# Changing a nanobody against a DUF45 domain-containing protein

The target is a DUF45 domain-containing protein from Actinomycetota.

Target sequence, possibly a single domain: MSDPTEVALTYEVEQKFAEAMPTRTLLMSEASTWLRDICEQEDLDVPHLDSHALPRRTEAVAIAETWCILINGVAPTQHTILHELAHLSCANKGHGKEFRTQLVSYIRRYVSLEHAAHLHSLFTSAQLSVEPFSATR

Starting nanobody, numbered sequentially: QVQLVESGGGLVQAGGSLRLSCAASGFISRIDGVAWFRRAPGKEREFVAAIVFSDGKTFYTDSVKGRFTISRDHAKNTVSLQMNSLRPEDTAVYYCATRLRGLNRLYWGQGTRVTVSA

Folding the sequences together gives this model.
Amino acid sequence: MSDPTEVALTYEVEQKFAEAMPTRTLLMSEASTWLRDICEQEDLDVPHLDSHALPRRTEAVAIAETWCILINGVAPTQHTILHELAHLSCANKGHGKEFRTQLVSYIRRYVSLEHAAHLHSLFTSAQLSVEPFSATR
Amino acid sequence: QVQLVESGGGLVQAGGSLRLSCAASGFISRIDGVAWFRRAPGKEREFVAAIVFSDGKTFYTDSVKGRFTISRDHAKNTVSLQMNSLRPEDTAVYYCATRLRGLNRLYWGQGTRVTVSA
């Protein structure tokens, strides 16, 4: 499903997105409340959200088998939280078309239309598969 | 209904070791990983360690890396947490938890108490 080149390119696009159009940085308490609100709208159980030390280059990890999101540090961005939630809602099956589509949809719904359109454009410009933007509502 | 039962807690002096076990019954074929959490008095539960069954990947909170080891005994359907070089700050009730495949919720055990004396 996700080959190493596709994974690396997806991360590269998300890095460019984060630099060009930053999303809000949240305190962990804000992140917990926001995640709960999102999960209610998405009809998902709320994942356990916790901060703890991860390897320096790892900002966060989603563990689908225990329904957890672990954040490196104490102040995640909205982008980071939605990235991990997209992994959980896609059964943590890597960084393929389904993941990218879900992430754009979450950014559209929970951050802004402008952020989502930009991210989608970056994915398509990098020739990474993603559903048409109109399908991410 | 899945049940998780922790065992192996107790009183130990600082520098000592304990081995916790998490035994599962019911729906065991739908358990794809186990995590350990702990709750110290007056604090919220915090993540300690996790193991993913499919690839054996493990995760540890920083304060326990190098001291705690999570492992699975596939034959017994148990997950263990080997806790070495214990410190008073490791004193807590330890819980195991899992998500059943196909459901989006955690199932928790009742906990086992670990007390580390100076």

All structures and binding effects here are computed, and none has been tested experimentally.

## 1. p.Arg99Phe and p.Leu106Thr

In the binder's CDR3 loop, Arg99 hydrogen-bonds to the backbone of target Ala64 and Glu65 and touches Trp67, while Leu106 rests against target Thr66 and Trp67. Predicted affinity decreases relative to the starting design, which remains the reference. No reliable binding arrangement emerges. Losing arginine's polar tip or leucine's hydrophobic reach could be responsible.

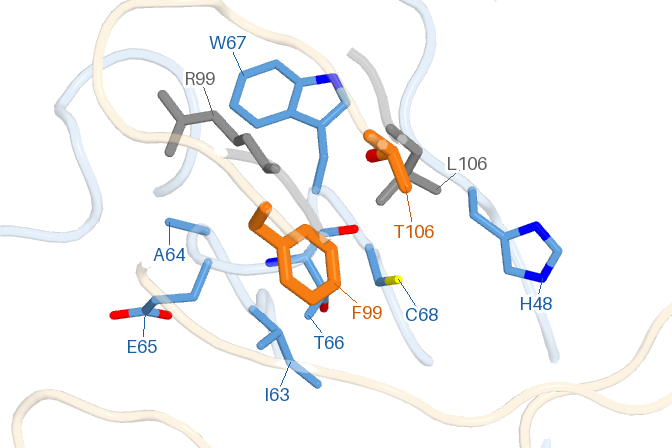
Changes p.Arg99Phe and p.Leu106Thr are overlaid on the reference pose near target Ala64 to Trp67, with old side chains gray, new ones orange and target residues blue. Throughout, dashed lines are the polar contacts of just the one model drawn; the text goes by what most predictions agree on, which may be fewer bonds.

## 2. p.Ala35Ile and p.Arg99Pro

Binder Ala35, in CDR1, touches target Thr66, and binder Arg99 bonds to the neighboring target backbone. This design comes out ahead in the prediction and becomes the reference.

Ile35 keeps the contact, and Pro99 lies against target Glu65, Thr66 and Trp67. The binder shifts: its Ala50 reaches target Thr66 and its Arg105 pairs with target Asp43, while its framework gives up contacts with target His48, Asp50 and Leu70. Added hydrophobic bulk and a stiffer CDR3 may fit this target loop better.

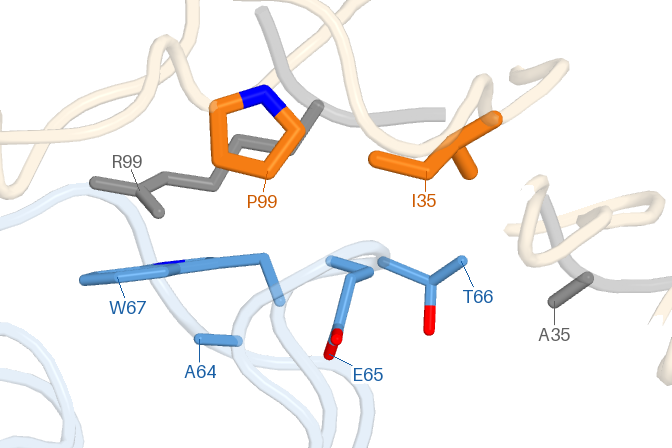
Changes p.Ala35Ile and p.Arg99Pro appear beside target Ala64 to Trp67.

## 3. p.Gly33His and p.Val52Asn

Binder Gly33 in CDR1 grazes target Glu65, which binder Val52 in CDR2 contacts more fully. The design is expected to be a much weaker binder, and its placement is uncertain. Histidine may crowd the loop, or asparagine may pack less well than valine.

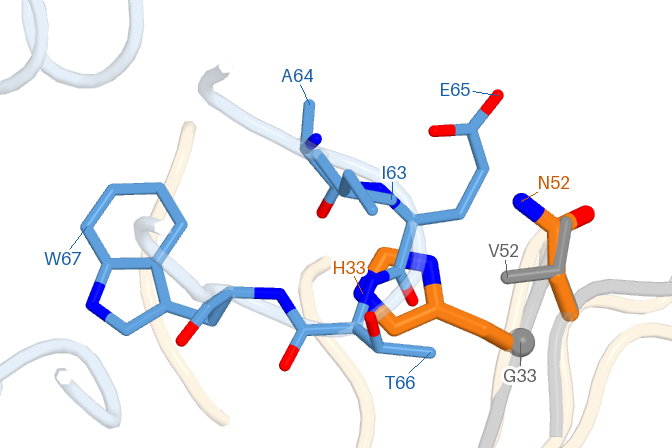
Changes p.Gly33His and p.Val52Asn are overlaid on the reference pose near target Glu65.

## 4. p.Arg105Lys and p.Leu106Arg

Binder Arg105 forms a salt bridge with target Asp43 and hydrogen-bonds to its backbone. Binder Leu106 contacts target Asp45 and Trp67, with a backbone hydrogen bond to Asp45. Predicted affinity decreases sharply, leaving no dependable pose. Despite the acidic neighbors, a charged side chain may be a poor substitute for leucine against tryptophan.

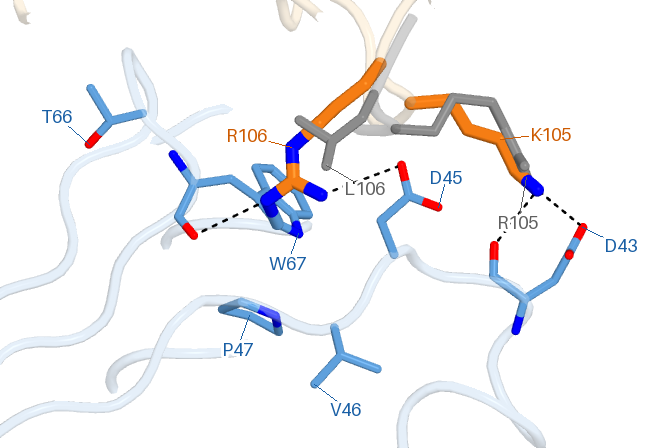
Changes p.Arg105Lys and p.Leu106Arg appear with target Asp43, Asp45 and Trp67.

## 5. p.Ile35Phe and p.Leu106Arg

Binder Ile35 sits against target Thr66, and binder Leu106 against target Asp45 and Trp67. The prediction puts this design far behind, without a settled interface. Arg106 is a suspect again, though the larger ring at 35 could also disrupt the fit.

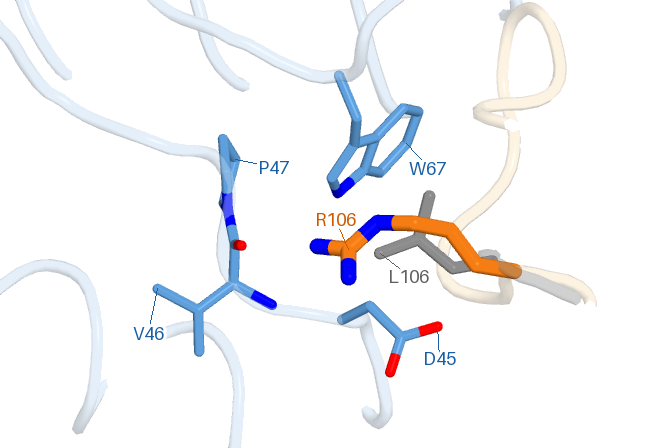
Change p.Leu106Arg is overlaid on the reference pose near target Asp45 and Trp67.

## 6. p.Phe59Trp and p.Arg105Ser

Binder Phe59, in CDR2, covers target His52, Ile63 and Leu70, while binder Arg105 pairs with target Asp43. A much weaker binder is expected, and it cannot be placed reliably. Tryptophan may be too large for this mostly hydrophobic patch, and serine cannot form the salt bridge.

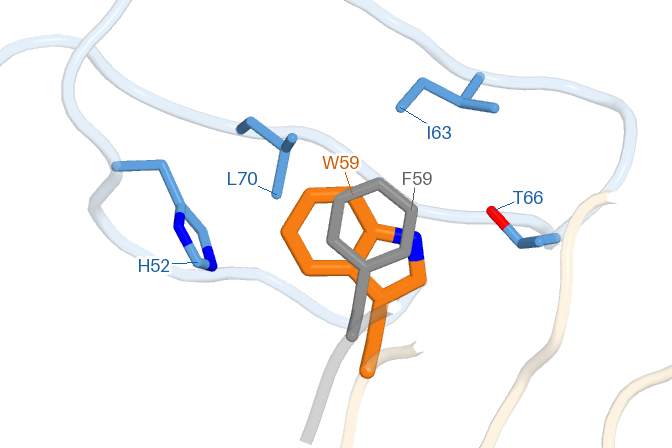
Change p.Phe59Trp appears with target His52, Ile63 and Leu70.

## 7. p.Ala50Thr, p.Asn104Val and p.Arg105Tyr

Binder Ala50 in CDR2 touches target Thr66. In CDR3, Asn104 meets target Leu44 and Ser89, and Arg105 engages target Asp43. Predicted affinity falls steeply. With no trustworthy pose, crowding at 50 and loss of charge at 105 are only possible explanations.

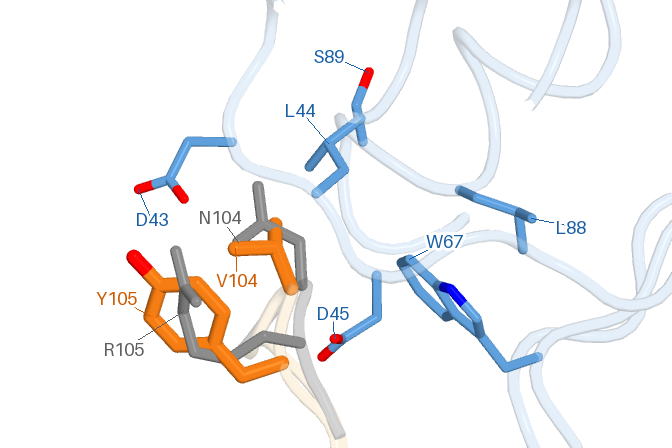
Changes p.Asn104Val and p.Arg105Tyr are overlaid on the reference pose near target Asp43, Leu44 and Ser89.

## 8. p.Lys57Gln and p.Asn104Arg

Binder Lys57, in CDR2, has no consistent partner, while binder Asn104 touches target Leu44 and Ser89. Predicted affinity increases, and both changes enter the reference.

Arg104 retains those contacts, hydrogen-bonds to the backbone of target Ser89 and forms a salt bridge with target Glu98. Gln57 only brushes target His52 and Ile63. Arginine's reach and charge plausibly help, although the two effects cannot be separated.

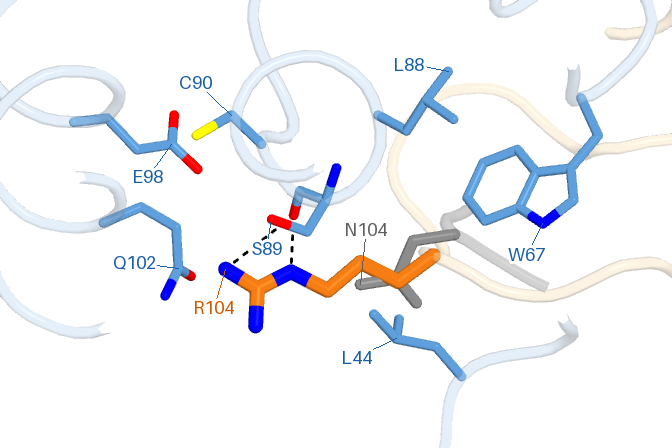
Change p.Asn104Arg appears with target Leu44, Ser89 and Glu98.

## 9. p.Val34Ile, p.Leu103Glu and p.Arg104Ala

Binder Val34, in CDR1, grazes target Glu65 and Thr66. In CDR3, Leu103 lacks a lasting contact, and Arg104 engages target Leu44, Ser89 and Glu98. This design is expected to be a stronger binder and becomes the reference.

Ile34 remains peripheral, Glu103 skims target Ala91, and Ala104 keeps only target Ser89. The salt bridges from binder positions 104 and 105 both disappear. The contacts do not explain the gain, but they suggest that those bridges are dispensable.

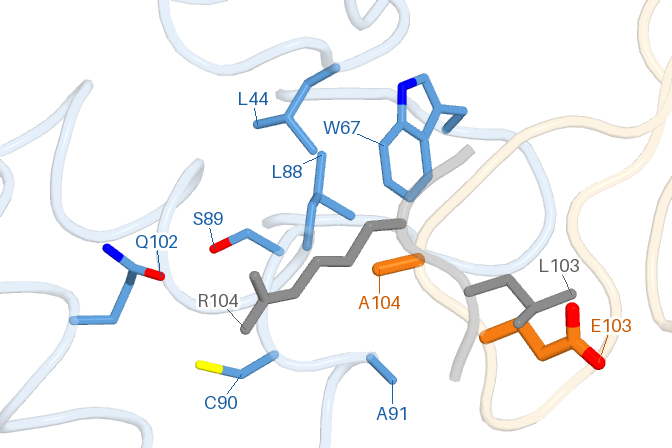
Changes p.Leu103Glu and p.Arg104Ala appear with target Leu44, Ser89 and Ala91.

## 10. p.Ile34His, p.Gln57Thr and p.Ala104Thr

Binder Ile34 lightly touches target Glu65 and Thr66, Gln57 brushes target His52 and Ile63, and Ala104 meets target Ser89. The design comes out behind in the prediction. His34 keeps its marginal contacts, Thr57 has no stable partner, and Thr104 adds target Ala91. These small differences offer no clear cause.

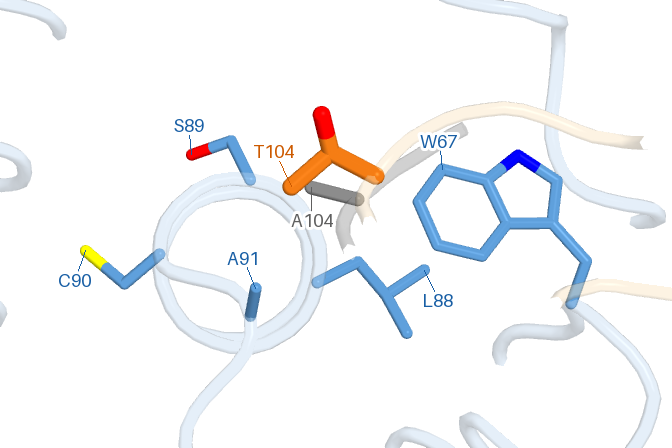
Change p.Ala104Thr appears beside target Ser89 and Ala91.

## 11. p.Ile35Gln and p.Leu106Tyr

Binder Ile35 contacts target Thr66, and binder Leu106 contacts target Asp45 and Trp67. Predicted affinity drops greatly, and no convincing complex forms. Glutamine may bring an unsatisfied polar group into the interface, while tyrosine may overfill leucine's space.

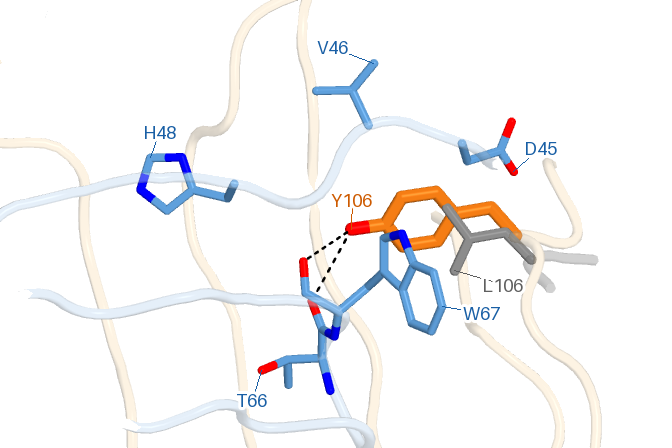
Change p.Leu106Tyr appears with target Asp45 and Trp67.

## 12. p.Ile35Ala and p.Pro99Arg

These changes restore two starting residues, replacing binder Ile35 on target Thr66 and binder Pro99 on target Glu65. The result lands far behind in the prediction.

Arg99 regains its hydrogen bonds to the target backbone, and framework contacts return as the pose shifts. However, binder Ala50 leaves target Thr66, Ala104 leaves target Ser89, and Leu106 loses its hydrogen bond to target Asp45. Together, Ile35 and Pro99 appear to position the binder for contacts elsewhere.

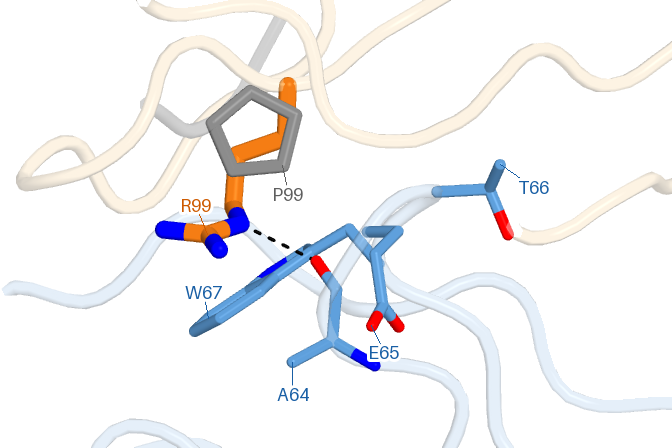
Change p.Pro99Arg appears beside target Ala64 to Trp67.

## 13. p.Asp32Gly and p.Phe59Tyr

Binder Asp32, in CDR1, rests against target Glu65, and binder Phe59 covers target His52, Ile63 and Leu70. The design is expected to be a weaker binder. Tyr59 keeps the same partners, but Gly32 scarcely reaches target Glu65. Lost packing, glycine's flexibility or the added hydroxyl could each contribute.

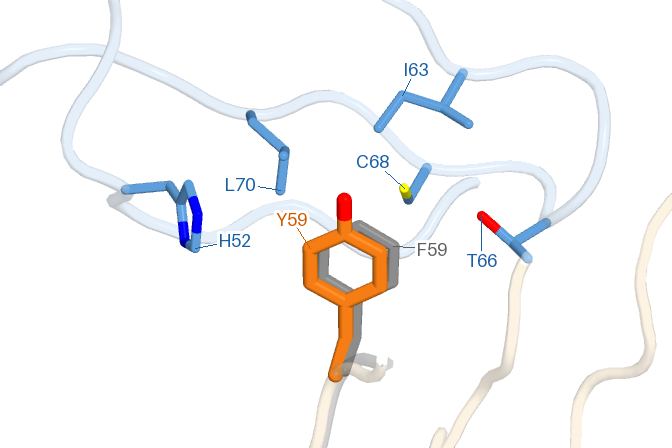
Change p.Phe59Tyr appears with target His52, Ile63 and Leu70.

## 14. p.Phe59Tyr and p.Leu106Gln

Binder Phe59 covers the same target patch, and binder Leu106 lies against target Asp45 and Trp67. Predicted affinity decreases greatly, and the pose becomes unreliable. Since Tyr59 permits a defined pose in design 13, the polar replacement for Leu106 is the likelier cause.

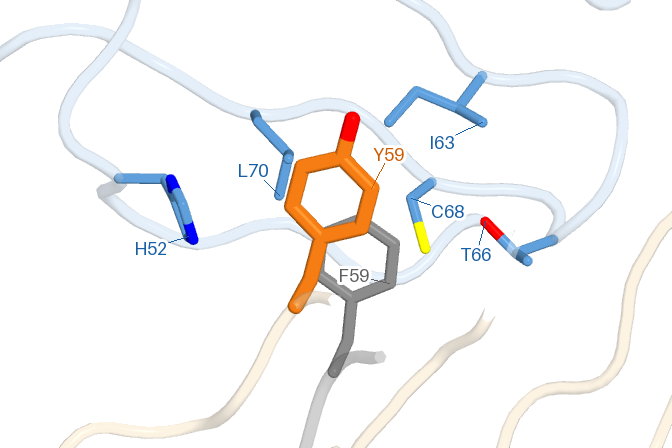
Change p.Phe59Tyr is shown among target His52, Ile63, Thr66, Cys68 and Leu70.

## 15. p.Gly33Asp and p.Leu106Ile

Binder Gly33 skims target Glu65 and Thr66, while binder Leu106 meets target Asp45 and Trp67. The prediction places this design far behind, with no clear binding mode. Aspartate may repel target Glu65, and isoleucine's different branching may spoil packing despite its similar hydrophobicity.

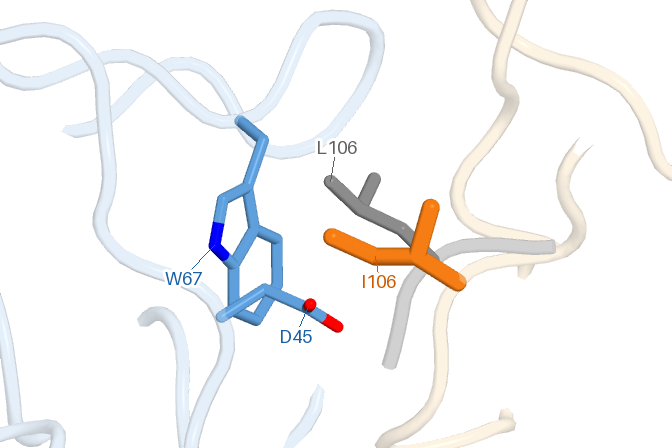
Change p.Leu106Ile is overlaid on the reference pose near target Asp45 and Trp67.

## 16. p.Arg105Asn and p.Leu106Tyr

In the current reference, binder Arg105 only grazes target Asp45 and Trp67, the partners of binder Leu106. A far weaker binder is predicted, with its position unresolved. Tyr106 may fit poorly, as suspected in design 11, though removing positive charge near an aspartate could also matter.

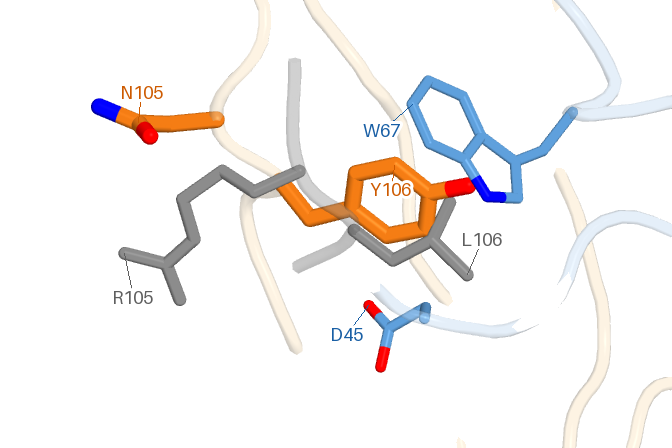
Changes p.Arg105Asn and p.Leu106Tyr appear with target Asp45 and Trp67.

## 17. p.Ile34Leu, p.Ile35Arg and p.Ala50Trp

Binder Ile34 brushes target Glu65 and Thr66, and binder Ile35 and Ala50 both press against that threonine. Predicted affinity falls sharply, and no credible pose remains. Arginine and tryptophan probably demand more room than this site offers.

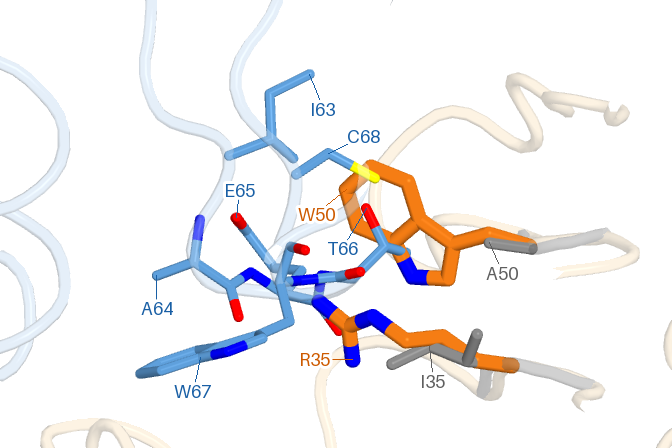
Changes p.Ile35Arg and p.Ala50Trp are overlaid on the reference pose near target Ile63 to Cys68.

## The resulting design and the target's preferences

Design 9 is the best overall and is expected to be a much stronger binder than the start. It carries p.Val34Ile, p.Ala35Ile, p.Lys57Gln, p.Arg99Pro, p.Leu103Glu and p.Asn104Ala.

Final sequence: QVQLVESGGGLVQAGGSLRLSCAASGFISRIDGIIWFRRAPGKEREFVAAIVFSDGQTFYTDSVKGRFTISRDHAKNTVSLQMNSLRPEDTAVYYCATPLRGEARLYWGQGTRVTVSA

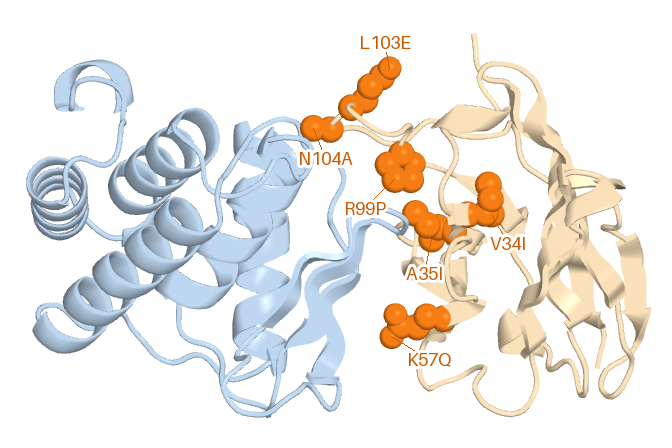
The final complex shows the target in pale blue and the binder in pale orange, with side chains that differ from the start as orange spheres.

The predictions favor compact, mostly nonpolar packing around target Glu65 and Thr66, supplied by binder Ile35 and Pro99 together, with Ala50, Val52 and the polar Asp32 alongside. They also favor phenylalanine at binder position 59 against target His52, Ile63 and Leu70, and leucine at 106 against target Asp45 and Trp67. Every design replacing Leu106 loses a reliable pose, although each carries another change. At binder position 104, a small alanine against target Ser89 suffices.

Designs that add bulk at binder positions 33, 50 or 59, or put aromatic or polar residues at 35 or 106, all fall behind, though these too are only tried in combination. Overall, the predictions favor a close fit over extra salt bridges.